Researcher: The target is the phosphohistidine phosphatase SixA: MRLYLVQHGKSLSEAEDPRRPLSPEGREETQRMADWLRELGIRVPEIWHSTKLRARETAEILAEALGARTVEKEGLAPLDDPLPVAEVLKDRAEDLLIAGHLPFLSRLTSLLLTGDPEKEVVKFRFSGCLALLREDFWRMDWFLKPELRR

The starting design is an 81-residue minibinder: DENEFDDLLEYIKEILAEMEKARANGNSGQFKYQKRYKKFIKLVFRILDDNDFSDEEQKIFQKYIKKLKKLIDDDEFSDSN

Here is the predicted structure of the unmutated complex.
Amino acid sequence: MRLYLVQHGKSLSEAEDPRRPLSPEGREETQRMADWLRELGIRVPEIWHSTKLRARETAEILAEALGARTVEKEGLAPLDDPLPVAEVLKDRAEDLLIAGHLPFLSRLTSLLLTGDPEKEVVKFRFSGCLALLREDFWRMDWFLKPELRR
Amino acid sequence: DENEFDDLLEYIKEILAEMEKARANGNSGQFKYQKRYKKFIKLVFRILDDNDFSDEEQKIFQKYIKKLKKLIDDDEFSDSN
């Protein structure tokens, strides 16, 4: 089972827009990542995202590119406990993408890979995509950043 | 790094608003709210220790952490000014 973790794209500040939608740069970088994932042949049936507009917009751009449906999930906020999500993923057979936030995604990654959510092992990037593979255990497969696509 | 400040600050403000609502409804003393907020404060301190936030950003975080601590009946998080 493959799990893809995407930090939401760059967003406007609260002062610019209290809804904090993706910035023009954030949309462009997210679209670049989405196109790259499509080119790599990545498919997922669902994309989970948090309740935040910036996460939903990130998920929508990715879903259009990957032919997925979006699903809004509680429990994906920046400081939510990653353990409930890790438990759901333990028995999941279908590939999945989660569009979310730091430190949640970092803590989820560390929990899956090491058993300790506080042991940082990956430095995320806006619109970056981490691929994890679960066979007998979880392992890191790759990490892509939008600026690396040339 | 740099963008984590805005996301984290927004979430801290939302937790503070949630705690104020719980207090107004008489629920802030319930064990589940106290446990959640103690865990939250410990996590925020760890994030501050693990990241290169500027002195100004850290001052802003500490301002909101002080507000959170005043809402929690727990001497472990008591501040000295």

How does it sit?

Modeller: All structures and binding effects here come from computation, not measurement. Two binder helices meet the target. On the first, Asp7 and Glu10 form salt bridges with the target's Arg20 and Arg54, while Glu10 and Glu14 reach its Lys52. Binder Tyr11, with Phe40, Leu43 and Ile47 from the second helix, covers a nonpolar patch around target Pro78, Leu79 and Pro103.

Researcher: Gain, loss or no change from swapping the binder's aspartate 6 to asparagine, isoleucine 15 to leucine, asparagine 25 to alanine and phenylalanine 40 to asparagine?

Modeller: A predicted gain, making this candidate the baseline. Position 6 trades a glancing contact with target Arg20 for packing against target Ser13. Asn40 meets target Leu79 as phenylalanine did, and positions 15 and 25 make no lasting contact. No single swap can take the credit.

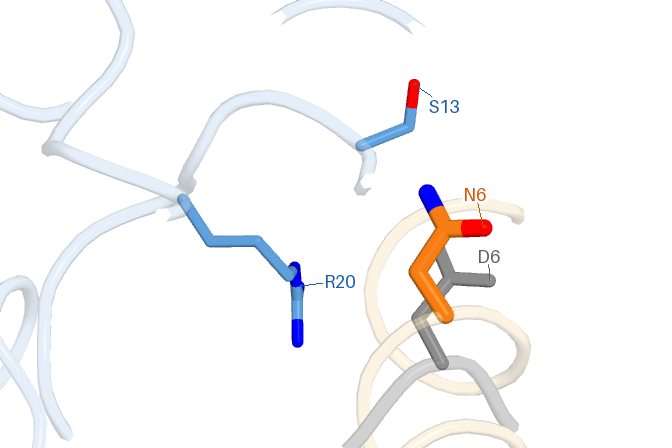
Aspartate 6 to asparagine near target Ser13 and Arg20, with the old side chain gray, the new one orange and target residues blue. Throughout, dashed lines are the polar contacts of just the one model drawn; the text follows the consensus of the predictions, so the two can differ.

Researcher: True or false: lysine 39 to tyrosine would cost the binder some binding.

Modeller: False; predicted binding is retained. On the second helix, lysine only grazes target Asp81, whereas tyrosine hydrogen-bonds to target Arg107 and Glu118. The added contacts bring no clear benefit, so the baseline stands.

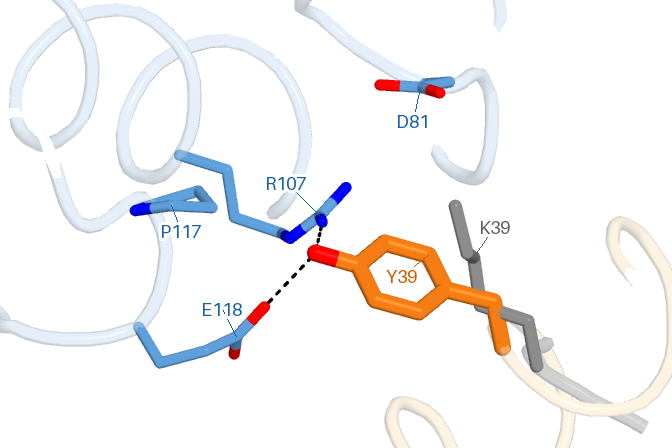
Lysine 39 to tyrosine near target Asp81, Arg107 and Glu118.

Researcher: Should lysine 13 to arginine, glutamate 14 to valine, asparagine 40 to leucine and arginine 46 to leucine be considered a gain-of-binding candidate?

Modeller: No, it is predicted to bind far worse, with no reliable placement on the target. Valine and leucine cannot keep the salt bridges from binder Glu14 to target Lys52 and binder Arg46 to target Glu118, which may contribute.

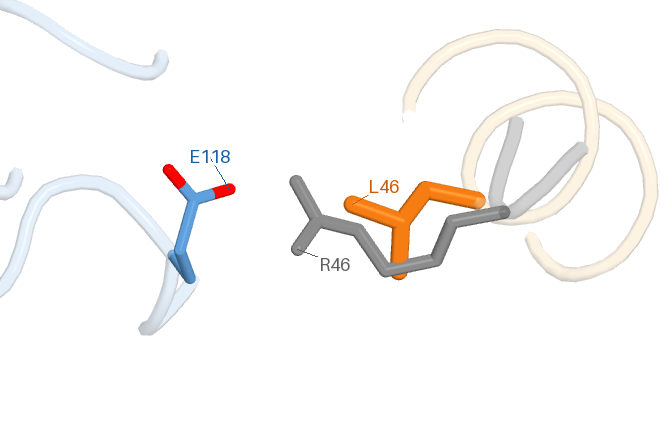
Arginine 46 to leucine near target Glu118, overlaid on the earlier pose.

Researcher: Verdict on aspartate 1 to methionine, glutamate 10 to tyrosine and asparagine 40 to isoleucine?

Modeller: Strongly detrimental in the prediction, with no dependable pose. I suspect position 10, since a neutral ring cannot replace a carboxylate pairing with target Arg20, Lys52 and Arg54, but the other swaps could matter too.

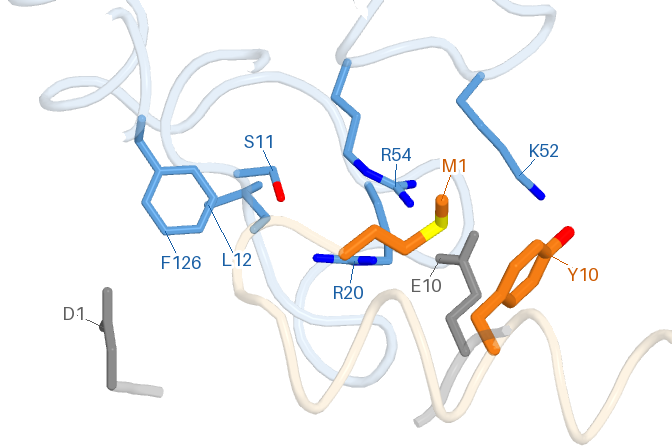
Glutamate 10 to tyrosine and aspartate 1 to methionine, overlaid on the earlier pose, with target Arg20, Lys52, Arg54 and Phe126.

Researcher: Is the interaction likely to be reinforced by leucine 43 to isoleucine?

Modeller: Yes, likely reinforced, and this becomes the baseline. Isoleucine keeps the packing against target Pro103 and Arg107 but leaves Leu79, while binder Tyr11 gains a hydrogen bond to the backbone of target Leu102. Branching closer to the backbone may let the neighbors settle differently.

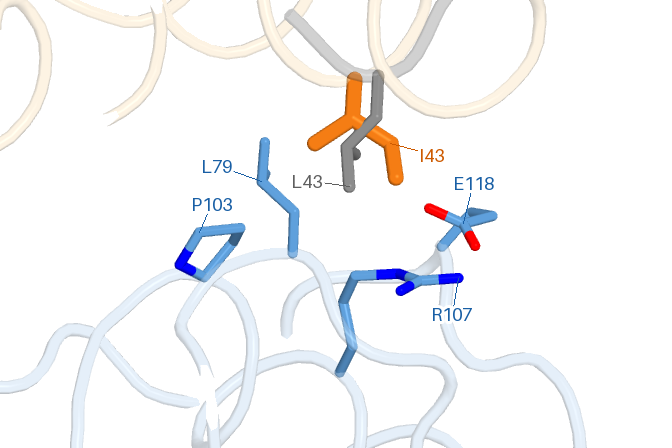
Leucine 43 to isoleucine near target Leu79, Pro103 and Arg107.

Researcher: I'm curious whether tyrosine 11 to arginine holds the target more firmly than the baseline does.

Modeller: No, far less firmly by prediction, and its position becomes uncertain. Tyrosine supplies that backbone hydrogen bond and rests on target Pro78. A positive charge probably suits this largely nonpolar spot poorly.

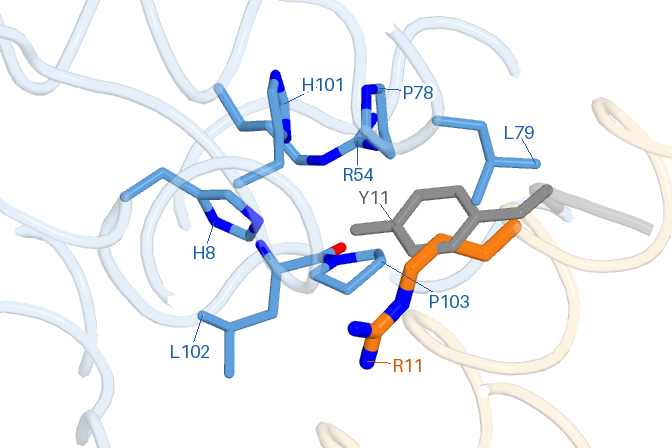
Tyrosine 11 to arginine near target Pro78, Leu79 and Leu102.

Researcher: Gain, loss or no change from aspartate 1 to alanine?

Modeller: A large predicted loss. The terminal aspartate only brushes target Phe126, and alanine makes no stable contact. So small a contact change doesn't explain the drop.

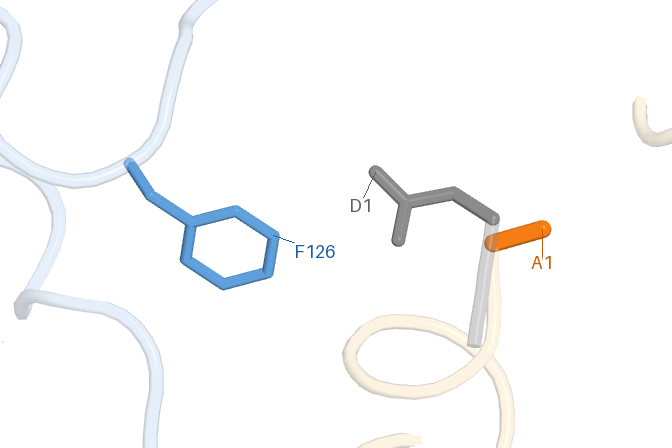
Aspartate 1 to alanine near target Phe126.

Researcher: True or false: glutamate 10 to aspartate, arginine 46 to threonine and isoleucine 47 to leucine would cost some binding.

Modeller: True, predicted binding falls. The shorter Asp10 keeps target Arg20 and Arg54 but misses Lys52. Thr46 loses the bridge to target Glu118, and binder Tyr11 loses its backbone hydrogen bond, though Leu47 still meets target Pro103. Any of those losses could contribute.

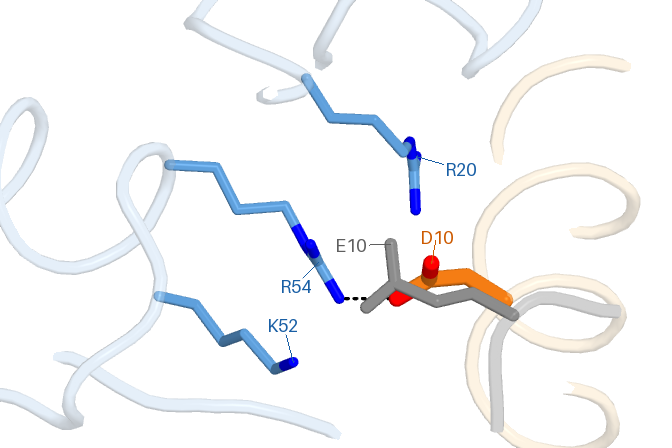
Glutamate 10 to aspartate near target Arg20, Lys52 and Arg54.

Researcher: Should isoleucine 43 to tryptophan count as a gain-of-binding candidate?

Modeller: Yes, it gains predicted binding and becomes the baseline. The broad ring keeps target Pro103 while leaving Arg107. Binder Leu15 now touches target Leu79, and binder Arg36 hydrogen-bonds to that residue's backbone. This wider adjustment may outweigh the loss of binder Arg46's bridge to target Glu118.

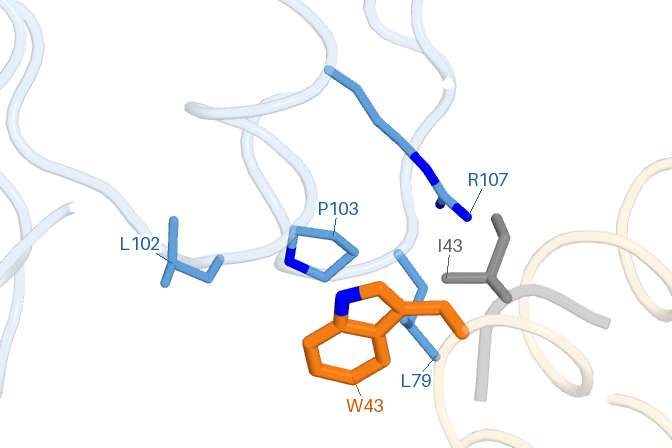
Isoleucine 43 to tryptophan near target Leu79, Pro103 and Arg107.

Researcher: Verdict on lysine 13 to histidine?

Modeller: Detrimental, as modelled. On the first helix, lysine forms a salt bridge with the target's Glu14, which the shorter, mostly neutral histidine hardly reaches. Several polar contacts elsewhere also disappear, so the bridge may help hold the binder in position.

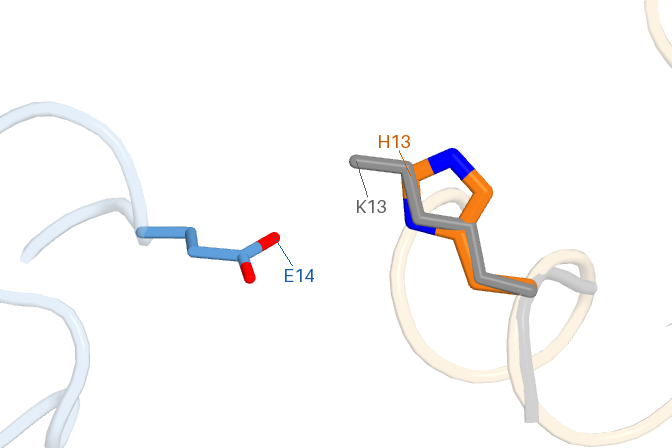
Lysine 13 to histidine near target Glu14.

Researcher: Is the interaction likely to be reinforced by aspartate 7 to serine, glutamate 10 to threonine and arginine 46 to isoleucine?

Modeller: No, likely badly undermined, with no credible pose. Both acids facing target Arg20 and Arg54 become short neutral residues, and position 46 can no longer pair with target Glu120, its current partner. Removing these charges together plausibly removes the anchoring.

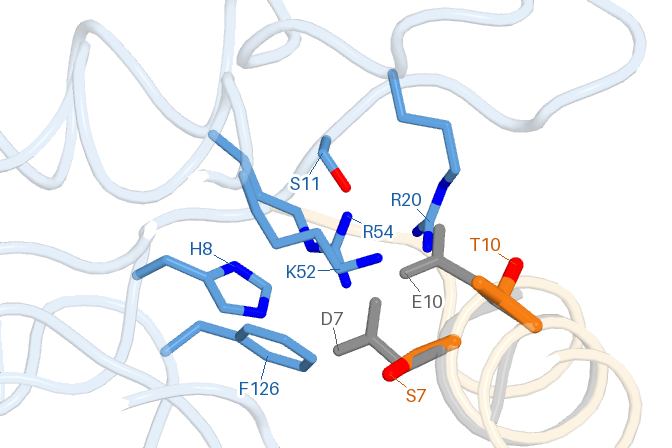
Aspartate 7 to serine and glutamate 10 to threonine, overlaid on the earlier pose, near target His8, Arg20, Lys52 and Arg54.

Researcher: I'd appreciate your insight on whether glutamate 4 to arginine, aspartate 7 to asparagine, tyrosine 11 to phenylalanine and arginine 46 to glutamate give a firmer hold.

Modeller: No, a far weaker predicted hold, and the binder shifts. Asn7 hydrogen-bonds to target Arg20 but loses aspartate's salt bridges and its bond to target His8. Glu46 has no partner, and Arg4 still just skims target Phe126. Phe11 spreads across target Pro78, Leu79 and Pro103, apparently without compensating.

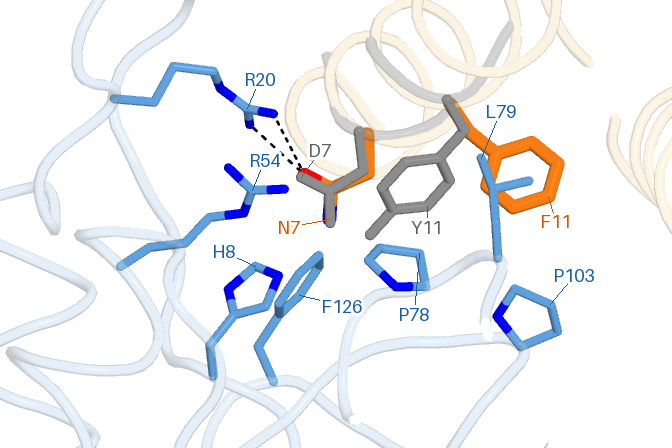
Aspartate 7 to asparagine and tyrosine 11 to phenylalanine near target His8, Arg20, Arg54, Pro78 and Leu79.

Researcher: Gain, loss or no change from tyrosine 11 to methionine, glutamate 14 to aspartate and valine 44 to leucine?

Modeller: A computed gain, and all carry forward. Flexible, nonpolar Met11 lies against target Leu79 as well as Pro78, which may help. Asp14 preserves the bridge to target Lys52, and Leu44 makes no regular contact. Binder Lys39 gains a bridge to target Glu118, while binder Arg46 loses target Glu120.

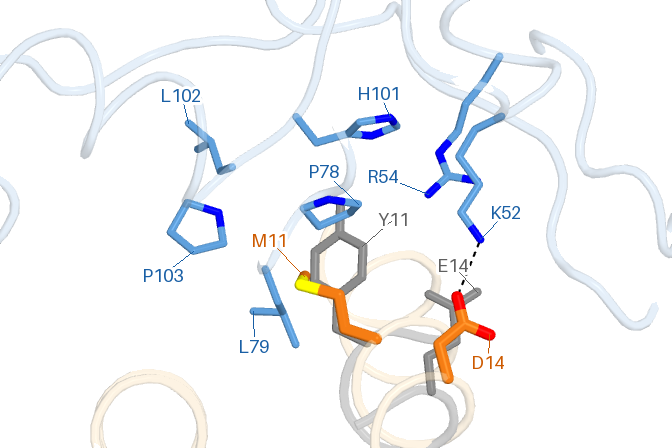
Tyrosine 11 to methionine and glutamate 14 to aspartate near target Lys52, Pro78 and Leu79.

Researcher: True or false: aspartate 7 to tyrosine, lysine 13 to aspartate and leucine 15 to tyrosine would cost some binding.

Modeller: True, predicted binding drops sharply, and no pose is convincing. Tyr7 would put an uncharged ring among the target's arginines, Asp13 would face the like-charged target Glu14, and Tyr15 adds bulk beside target Leu79. Their effects can't be separated.

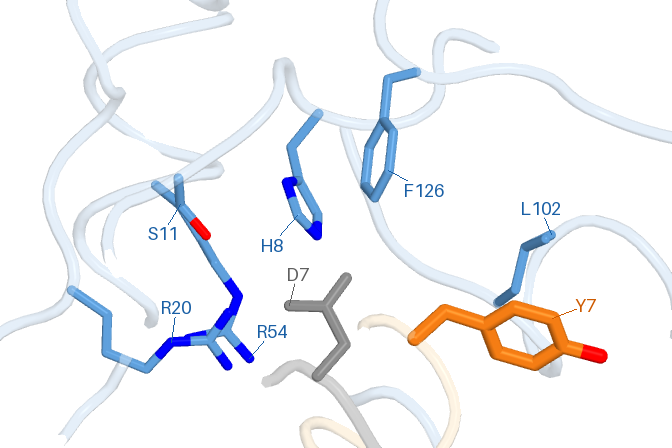
Aspartate 7 to tyrosine near target His8, Arg20 and Arg54.

Researcher: Should methionine 11 to threonine, tryptophan 43 to isoleucine and phenylalanine 45 to isoleucine be considered a gain of binding?

Modeller: Yes, the prediction improves, giving a new baseline. Thr11 keeps target Pro78 and Leu79, Ile43 meets target Arg107 instead of Pro103, and position 45 stays out of contact. Binder Leu44 now reaches target Leu79, and binder Arg46 regains target Glu118. Since tryptophan beat isoleucine earlier, the best size at 43 may depend on its neighbors.

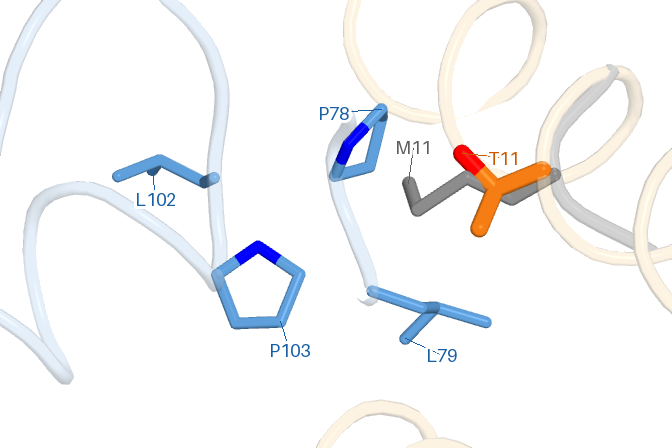
Methionine 11 to threonine near target Pro78 and Leu79.

Researcher: Verdict on asparagine 51 to serine, glutamine 62 to lysine and leucine 68 to alanine?

Modeller: Neutral in the prediction, so the baseline stays. Loop position 51 gives up only a faint contact with target Lys123, and the third-helix positions don't engage the target before or after.

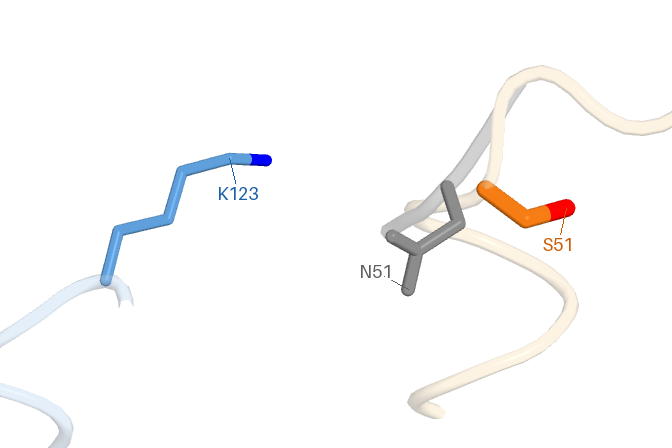
Asparagine 51 to serine near target Lys123.

Researcher: Which design comes out best?

Modeller: The candidate that introduced Thr11 and Ile45, predicted to bind far better than the start, with a confidently modelled interface: DENEFNDLLETIKDLLAEMEKARAAGNSGQFKYQKRYKKNIKILIRILDDNDFSDEEQKIFQKYIKKLKKLIDDDEFSDSN

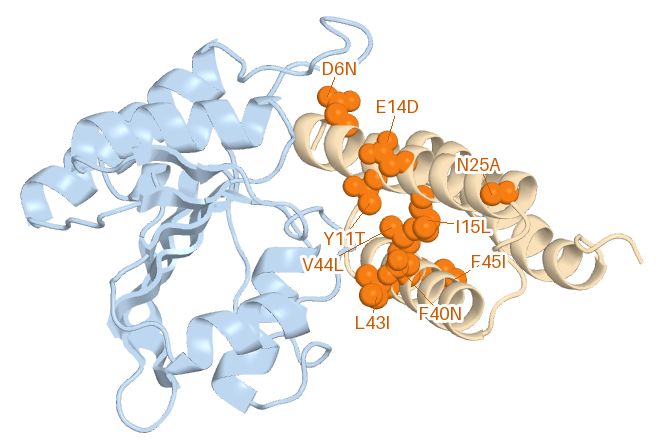
The final complex, with the target pale blue, the binder pale orange and side chains that differ from the start as orange spheres.

Researcher: What does this target want from a binder?

Modeller: The predictions favor acids on the first helix facing the target's basic cluster: Asp7 at His8, Arg20 and Arg54, the longer Glu10 reaching Lys52 as well, and either acid at 14. Binder Lys13 supplies the opposite charge for target Glu14.

Around target Pro78, Leu79 and Pro103, they favor uncharged packing from binder positions 11, 15, 40, 44 and 47, and position 11 need not be aromatic. Position 43 takes isoleucine or tryptophan, depending on context. Arg46, near target Glu118, is present in every improved design, though its bridge comes and goes.

They disfavor arginine at 11, histidine at 13 and, for unclear reasons, alanine at 1. Neutralizing the first helix's acids also looks risky, although that evidence comes only from combined swaps.